Interviewer: The target is an ABC transporter substrate-binding protein from a Gammaproteobacteria bacterium.

Its sequence is: MVSAQQLTAVETAELGVETLLETVVASKDFFLSDRDRYFTEVEDVLNTFVDFDEVANVVMNRYAVDATSEQKQRFAGILRNTLTRFYGASLVNYNDEELVFLPLNNENTAPRTDTVVAMELRGSDSNLRLQYQMFLNENDEWKLKNLSLAGINLGRQYFTQFSALMTQYNNDIDLVLDNWQ

The starting minibinder is: MSKKEYKKYLKILRFVVLPILYLLLPIADKNLAYAEKAFKENGITKKEHKKNVKKLEKERKKIIKILKKAQ

Here is the predicted structure of the unmutated complex.
Amino acid sequence: MVSAQQLTAVETAELGVETLLETVVASKDFFLSDRDRYFTEVEDVLNTFVDFDEVANVVMNRYAVDATSEQKQRFAGILRNTLTRFYGASLVNYNDEELVFLPLNNENTAPRTDTVVAMELRGSDSNLRLQYQMFLNENDEWKLKNLSLAGINLGRQYFTQFSALMTQYNNDIDLVLDNWQ
Amino acid sequence: MSKKEYKKYLKILRFVVLPILYLLLPIADKNLAYAEKAFKENGITKKEHKKNVKKLEKERKKIIKILKKAQ
Repeated sequence: MVSAQQLTAVETAELGVETLLETVVASKDFFLSDRDRYFTEVEDVLNTFVDFDEVANVVMNRYAVDATSEQKQRFAGILRNTLTRFYGASLVNYNDEELVFLPLNNENTAPRTDTVVAMELRGSDSNLRLQYQMFLNENDEWKLKNLSLAGINLGRQYFTQFSALMTQYNNDIDLVLDNWQ
Repeated sequence: MSKKEYKKYLKILRFVVLPILYLLLPIADKNLAYAEKAFKENGITKKEHKKNVKKLEKERKKIIKILKKAQ
């Protein structure tokens, strides 16, 4: 009999996206009738494969050493709510069509605790490269901490915003968080 | 490209790539606004400002170009 196996980074990314899309299809009627329930179900799926604490650390970058644990937890919650609402709203018109994950161009062959899962969408006149930055957490589970599309890195884009707000508010992290978005 | 392959391409573009672009575009817009504010308020040089804006606009234009293809 096949024993239970830990998922690889690639398997985690694929299952996460597939589960998210399935949840949207199953829950989209709640977007009209019970919007809080819809976003809760989207958030629950995101939490299964995204580590928002580590997303916050990636976004804060060099400023993370200046933040308290409470400030980091607060920012992780802000990012979780923001990304849940944006991504959930963007997907609500997804219909029940089958979606297949694109093959990876390159895979790491050596054991790693931090890796990039890369996928390409190849069209007639362009190639779009999607990259998920994955890491093994303390429970030996692969989690997503950042993504890039066509070389545009989400974590770096948010760090640019964080850094600008730090300058504006004289390095007062609480004011940055109060005025985020 | 066959009709079948084209339909598959549109599904992936629409349901995987497009949501990510809708997340990135507002961030890019805000970062351009913050760069302009920093120039007006924080005394960065005109040369530094021009460099920052050029980089941010290049990335924003790339997002918009991909969005036009997805729609």

Designer: Every structure and change in binding discussed here is computed, not measured.

Interviewer: The first design makes F15V, L21K and N42S in the binder. F15 rests on target Y94, binder L21 on target L149, and loop residue N42 grazes target T167. How would you summarise the consequence?

Designer: Greatly reduced predicted binding, so the start remains the running best. The binder shifts, V15 meets target L21 and L91, and K21 finds no stable partner. Losing an aromatic ring and putting a charge beside a leucine could both contribute.

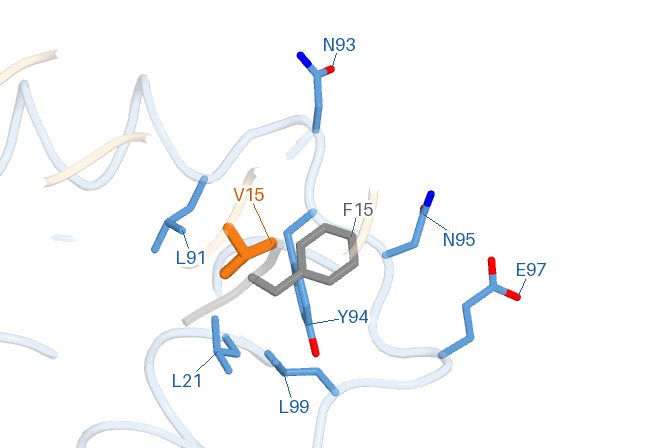
F15V, with the old side chain gray, the new one orange, and target residues including L21, L91 and Y94 blue. Here and below, any dashes link polar atoms that lie close in one sampled model; the description keeps to bonds found in a majority of the models.

Interviewer: Next come I12Q and K30H in the binder's first helix. I12 lies against target L99 and L121, while K30 brushes target Q161 and Q181. How do you classify the pair?

Designer: About neutral in the prediction, and neither is kept. Q12 still touches target L121 and hydrogen-bonds to the backbone of V100, while H30 settles against target Q161 and Q181. These gains may offset the lost hydrophobic contact.

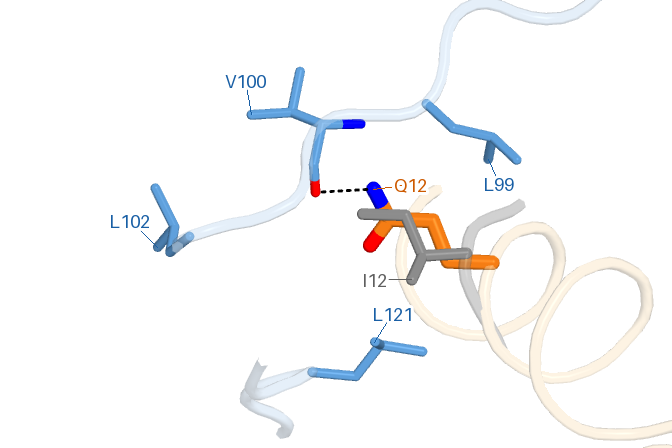
I12Q beside target L99, V100, L102 and L121.

Interviewer: Binder I20 sits among target Y87, L130, L147 and L149, and binder N31 makes backbone hydrogen bonds with target Q157 and Q161. Which way, if any, do I20Y and N31D move binding?

Designer: Sharply downward, as modelled. Y20 bonds to the target backbone at L147, I152 and L154 but leaves Y87 and L130, and D31 loses the bond to target Q157. The new hydrogen bonds may be poor compensation for isoleucine's fit in a greasy pocket, though D31 could share the blame.

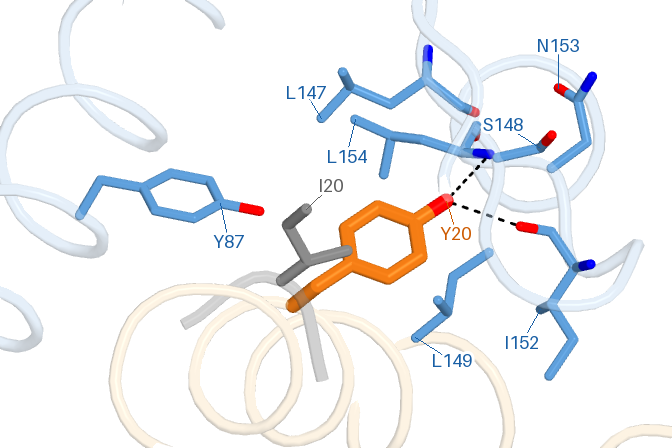
I20Y among target Y87, L147, L149, I152 and L154.

Interviewer: Briefly, what happens when N31D is paired with V16R? V16 only skims target L99 and L130.

Designer: The pair severely erodes predicted binding. No reliable binding arrangement emerges, so the new contacts are unknown. A long, charged arginine probably suits those leucines badly, but again the aspartate may contribute.

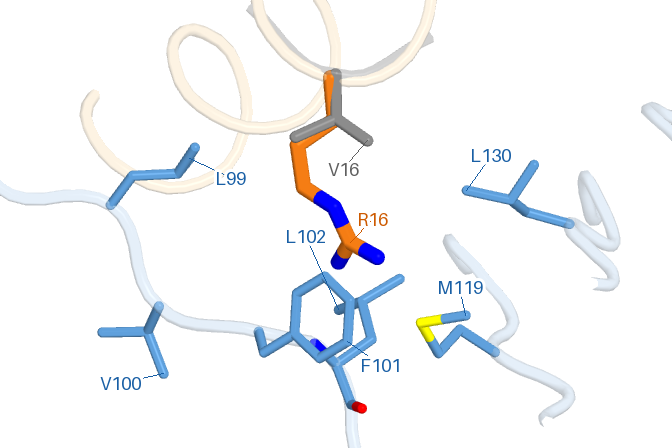
V16R, overlaid on the earlier design's pose, near target L99, M119 and L130.

Interviewer: Binder K37 hydrogen-bonds to target Q168, and I66, in the binder's second helix, touches target L128. Do K37Y and I66V impair binding or not?

Designer: Predicted binding is roughly preserved, and the running best stands. Y37 leans on target Q168, V66 meets target A150, and binder K69 loses its salt bridge to target D125. Both substituted positions seem to allow some exchange of contacts.

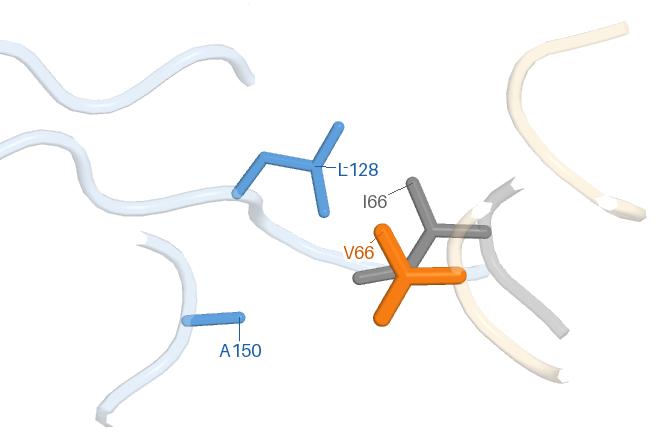
I66V with target L128 and A150.

Interviewer: Sum up F15I, L24M and N31H. They replace the ring on target Y94, a leucine against target I152 and L154, and the backbone-bonding asparagine.

Designer: Much weaker binding is expected. The binder cannot be placed with confidence, so contacts offer no explanation. Three separate parts of the first helix change together, and any of them could be responsible.

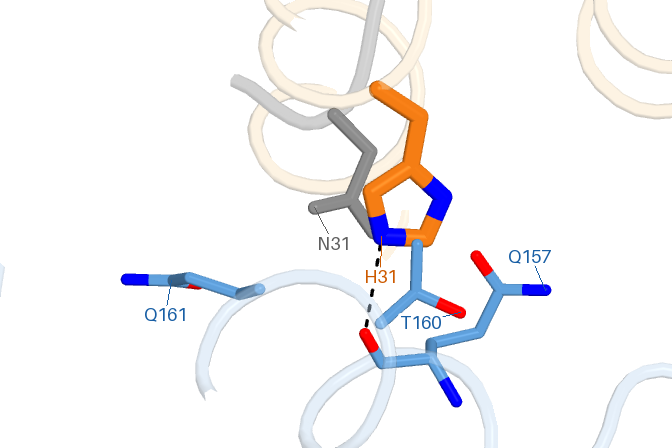
N31H near target Q157, T160 and Q161.

Interviewer: V17 touches target L149, as does its binder neighbour I20. Are V17F and I20F together enhancing, reducing or neutral?

Designer: Affinity-reducing, by prediction. F17 reaches target M119, L121, L128 and L130 as well as L149, but F20 holds only target L147 and L154. Two rings may crowd this patch, and the wider reach at position 17 does not rescue the design.

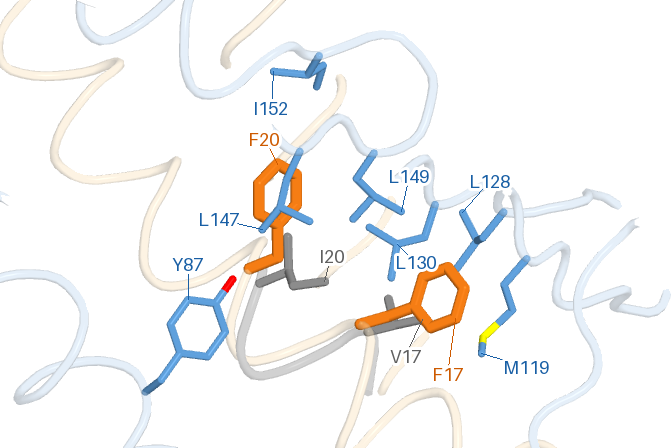
I20F and V17F amid target Y87, M119, L130, L147 and L149.

Interviewer: Where do K8N, P19E and Y34R take binding? K8 contacts target V100, P19 nestles against target Y87, S90 and L91, and Y34 covers target Q161, A164 and L165.

Designer: Far downward in the prediction, with the binder repositioned. N8 has no lasting contact, E19 retains only target S90, and R34 keeps target A164 and L165 while bonding to the backbone of Q181. Putting a charge where compact proline meets hydrophobic side chains is one plausible cause.

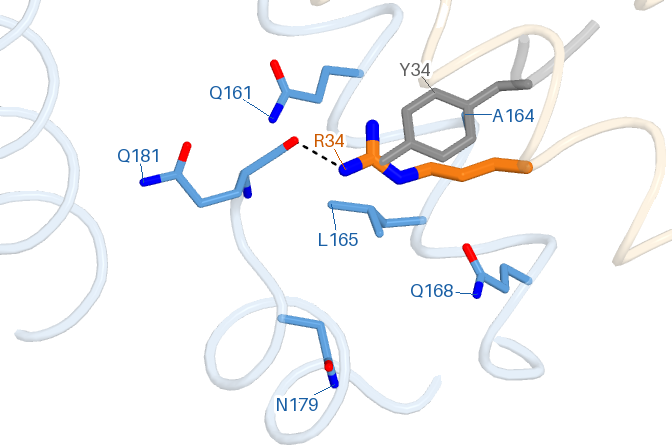
Y34R beside target Q161, A164, L165 and Q181.

Interviewer: Explain what Y22F and I63A do. Binder Y22 lies at the edge of target F86 and S90, and I63, in the second helix, presses against target I152.

Designer: They cut predicted binding heavily. F22 stays as peripheral as the tyrosine, while A63 hardly reaches target I152. The shortened side chain is the likelier culprit, since it gives up hydrophobic contact, but the two substitutions are not separated.

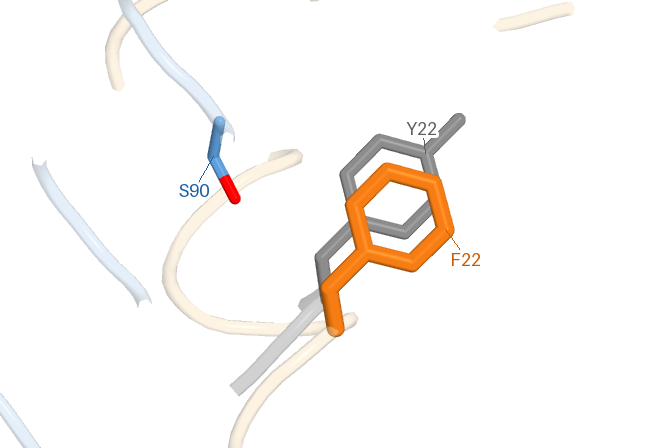
Y22F next to target S90.

Interviewer: Is binding impaired by K8V, L23Q and Y34S? Besides the lysine on target V100 and the tyrosine over target A164, they replace a first-helix leucine tucked among target L83, F86 and L154.

Designer: Yes, it is predicted to be impaired. Q23 hydrogen-bonds to target Y158 but lets go of L83, V8 has no consistent partner, and S34 just grazes target A164. A polar amide may be a poor match for the oily cluster around position 23.

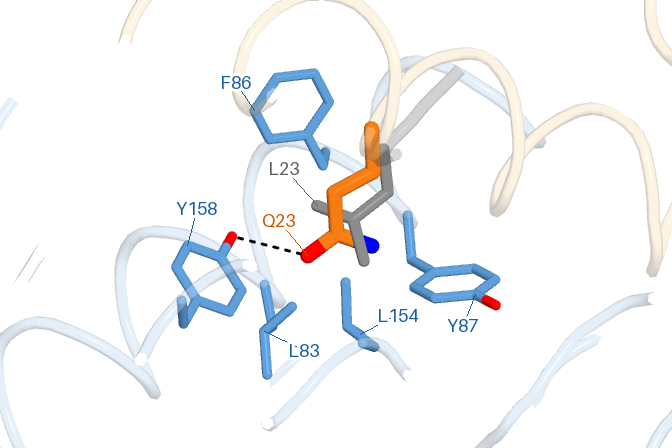
L23Q among target L83, F86, Y87, L154 and Y158.

Interviewer: What is the upshot of L21F and K30M? Binder L21 lies on target L149, and K30 is at the fringe of target Q161 and Q181.

Designer: Strongly reduced binding, as computed, so the start is still the running best. F21 adds target L128 and M30 meets target Q181, but binder I20 loses target L130, and binder I12 and P19 also shed contacts. The ring may disturb how the helix sits, although its effect is not isolated.

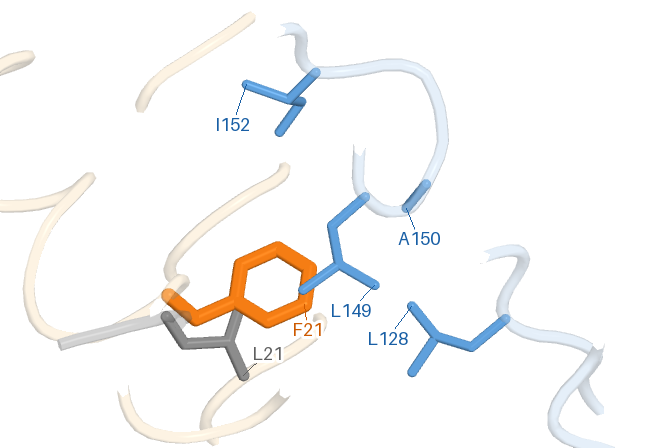
L21F near target L128, L149, A150 and I152.

Interviewer: How would you class Y34E with K69M? Y34 spans target Q161, A164 and L165, and K69, near the end of the second helix, forms the salt bridge to target D125.

Designer: Affinity-enhancing in the prediction, and both substitutions pass into a new running best. M69 lies against target S126 and L128, while E34 only brushes target A164, L165 and Q168. Methionine on a leucine may be worth more than a salt bridge that competes with water. The contacts show no obvious benefit from E34, but neither change can be credited alone.

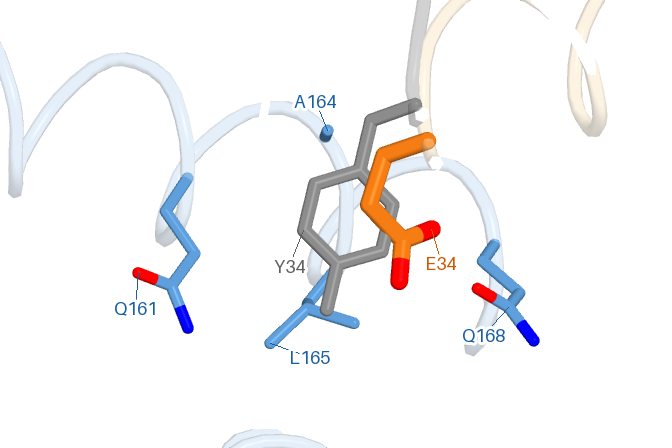
Y34E beside target Q161, A164, L165 and Q168.

Interviewer: In that design, binder L21 touches target L149 and Y22 touches target S90. In what direction, if any, do L21I and Y22M move binding?

Designer: Predicted binding stays about where it is, and neither is carried forward. I21 and M22 keep the same partners, which suggests that a similarly sized hydrophobic residue serves at 21 and that position 22 does not need a ring.

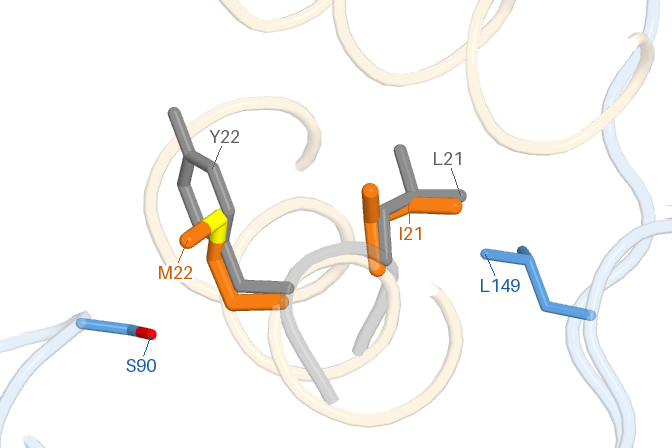
Y22M and L21I with target S90 and L149.

Interviewer: How do K8L, F15V and I20A change things? K8 now contacts target F101, F15 remains on target Y94, and I20 fills its pocket between target Y87 and the leucines.

Designer: They badly erode modelled binding, and no trustworthy placement of the binder is found. Shrinking both F15 and I20 probably leaves too little hydrophobic surface to anchor the helix, though there are no contacts to confirm it.

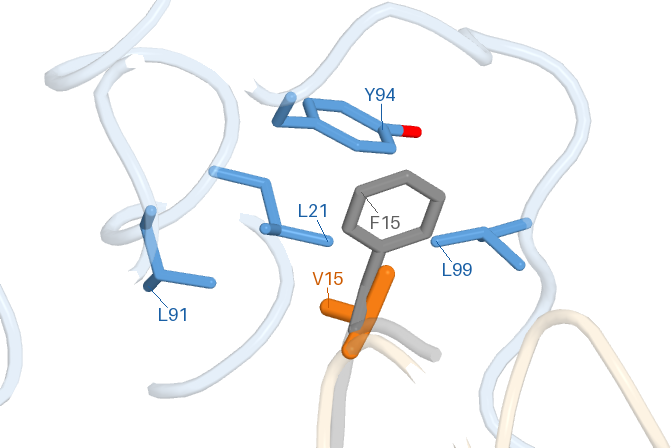
F15V near target L21, L91, Y94 and L99.

Interviewer: Early in the first helix, Y9 lies along target L121, R122 and G123, and binder L13 also meets target L121. Do Y9V and L13Y harm binding or not?

Designer: They do, and the predicted loss is large. V9 scarcely reaches target L121, and Y13 moves over to target L128. Moving the tyrosine one turn along the helix apparently fails to replace the cover over target L121.

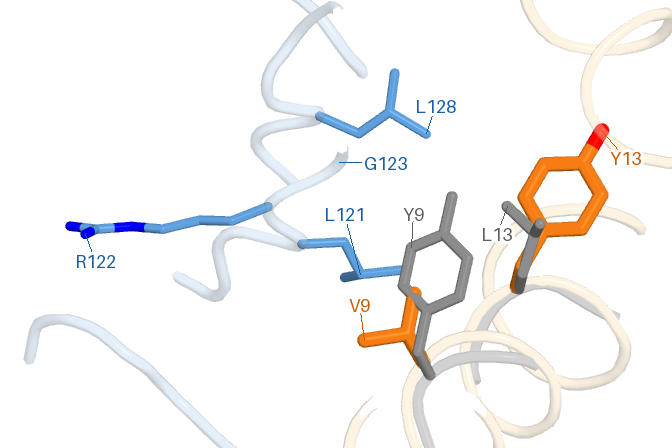
Y9V and L13Y with target L121, R122, G123 and L128.

Interviewer: Summarise K8M, L13F and K62L. K8 touches target F101 and L13 target L121, while second-helix K62 lies against target A150 and I152 and hydrogen-bonds to the A150 backbone.

Designer: Binding is predicted to be much reduced. M8 skims target L102, F13 switches to target L128, and L62 keeps only target I152. Both aromatic replacements at 13 leave target L121, hinting that leucine fits better, but the lost hydrogen bond at 62 could matter too.

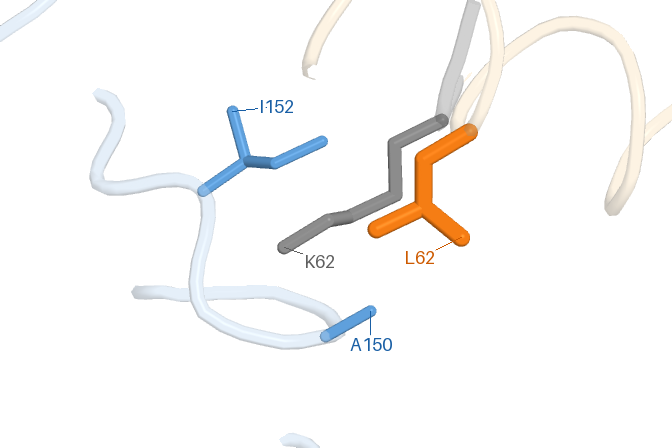
K62L beside target A150 and I152.

Interviewer: Which category fits F15L, K30W and E34Q? F15 sits on target Y94, K30 on target Q161, and E34 is just within reach of target A164, L165 and Q168.

Designer: Strongly affinity-reducing, as modelled. Yet L15 still touches target Y94, W30 spreads across target Q161, A164 and L165, and Q34 meets target A164, so these contacts do not explain the drop. Every design replacing F15 has fared much worse, which suggests its ring matters, although other substitutions always accompany the change.

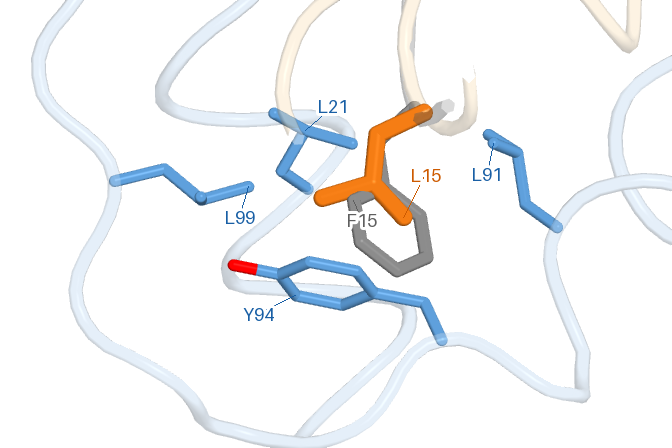
F15L among target L21, L91, Y94 and L99.

Interviewer: Which way does binding go with K11F, G43L and I66L? First-helix K11 touches target V100, forms salt bridges with target D96 and E98, and bonds to the E98 backbone. Loop residue G43 has no regular partner, and I66 rests on target L128.

Designer: Upward in the prediction, and all three join the running best. F11 settles among target L21, Y94, L99 and V100, L43 reaches target T167, and L66 stays on target L128. The added nonpolar contact plausibly outweighs both the lost salt bridges and a new close approach between two positive charges, binder K55 and target R156. The share of each substitution is unknown.

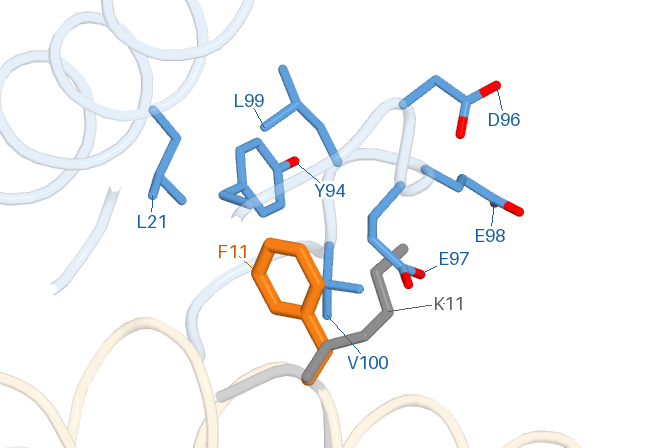
K11F with target L21, Y94, D96, E98, L99 and V100.

Interviewer: Which design is best overall?

Designer: The one carrying K11F, Y34E, G43L, I66L and K69M. It is predicted to bind far better than the start, with a confidently modelled interface, although M69 no longer shows a steady target contact.

Its sequence is: MSKKEYKKYLFILRFVVLPILYLLLPIADKNLAEAEKAFKENLITKKEHKKNVKKLEKERKKIIKLLKMAQ

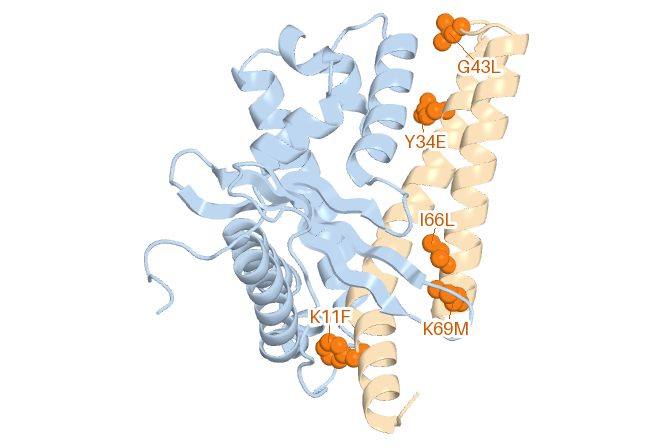
The whole final complex, with the target pale blue, the binder pale orange, and side chains that differ from the start as orange spheres.

Interviewer: So what does this target want from a binder?

Designer: The predictions favor a closely fitted hydrophobic face on the binder's first helix. That means aromatic rings at 9, on target L121, and at 11 and 15, around target Y94. It also means compact proline at 19 and medium aliphatic side chains at 13, 20, 21, 23 and 24, with I20 seated among target Y87, L130, L147 and L149. Hydrophobic residues at binder 63 and 66 cover target I152 and L128, and leucine at 43 extends the interface to target T167. Binder N31 and K62 supply hydrogen bonds to the target backbone that appear worth keeping, while positions 12, 22 and 37 seem more forgiving.

The predictions disfavor designs that put charges at binder 16, 19 or 21, a polar group at 23, or rings at 13, 20 or 21, and those that shrink 9, 15, 20 or 63. Because the substitutions come in groups, each of these preferences is an inference. Extra bulk or new hydrogen bonds are best avoided where they displace an existing hydrophobic fit.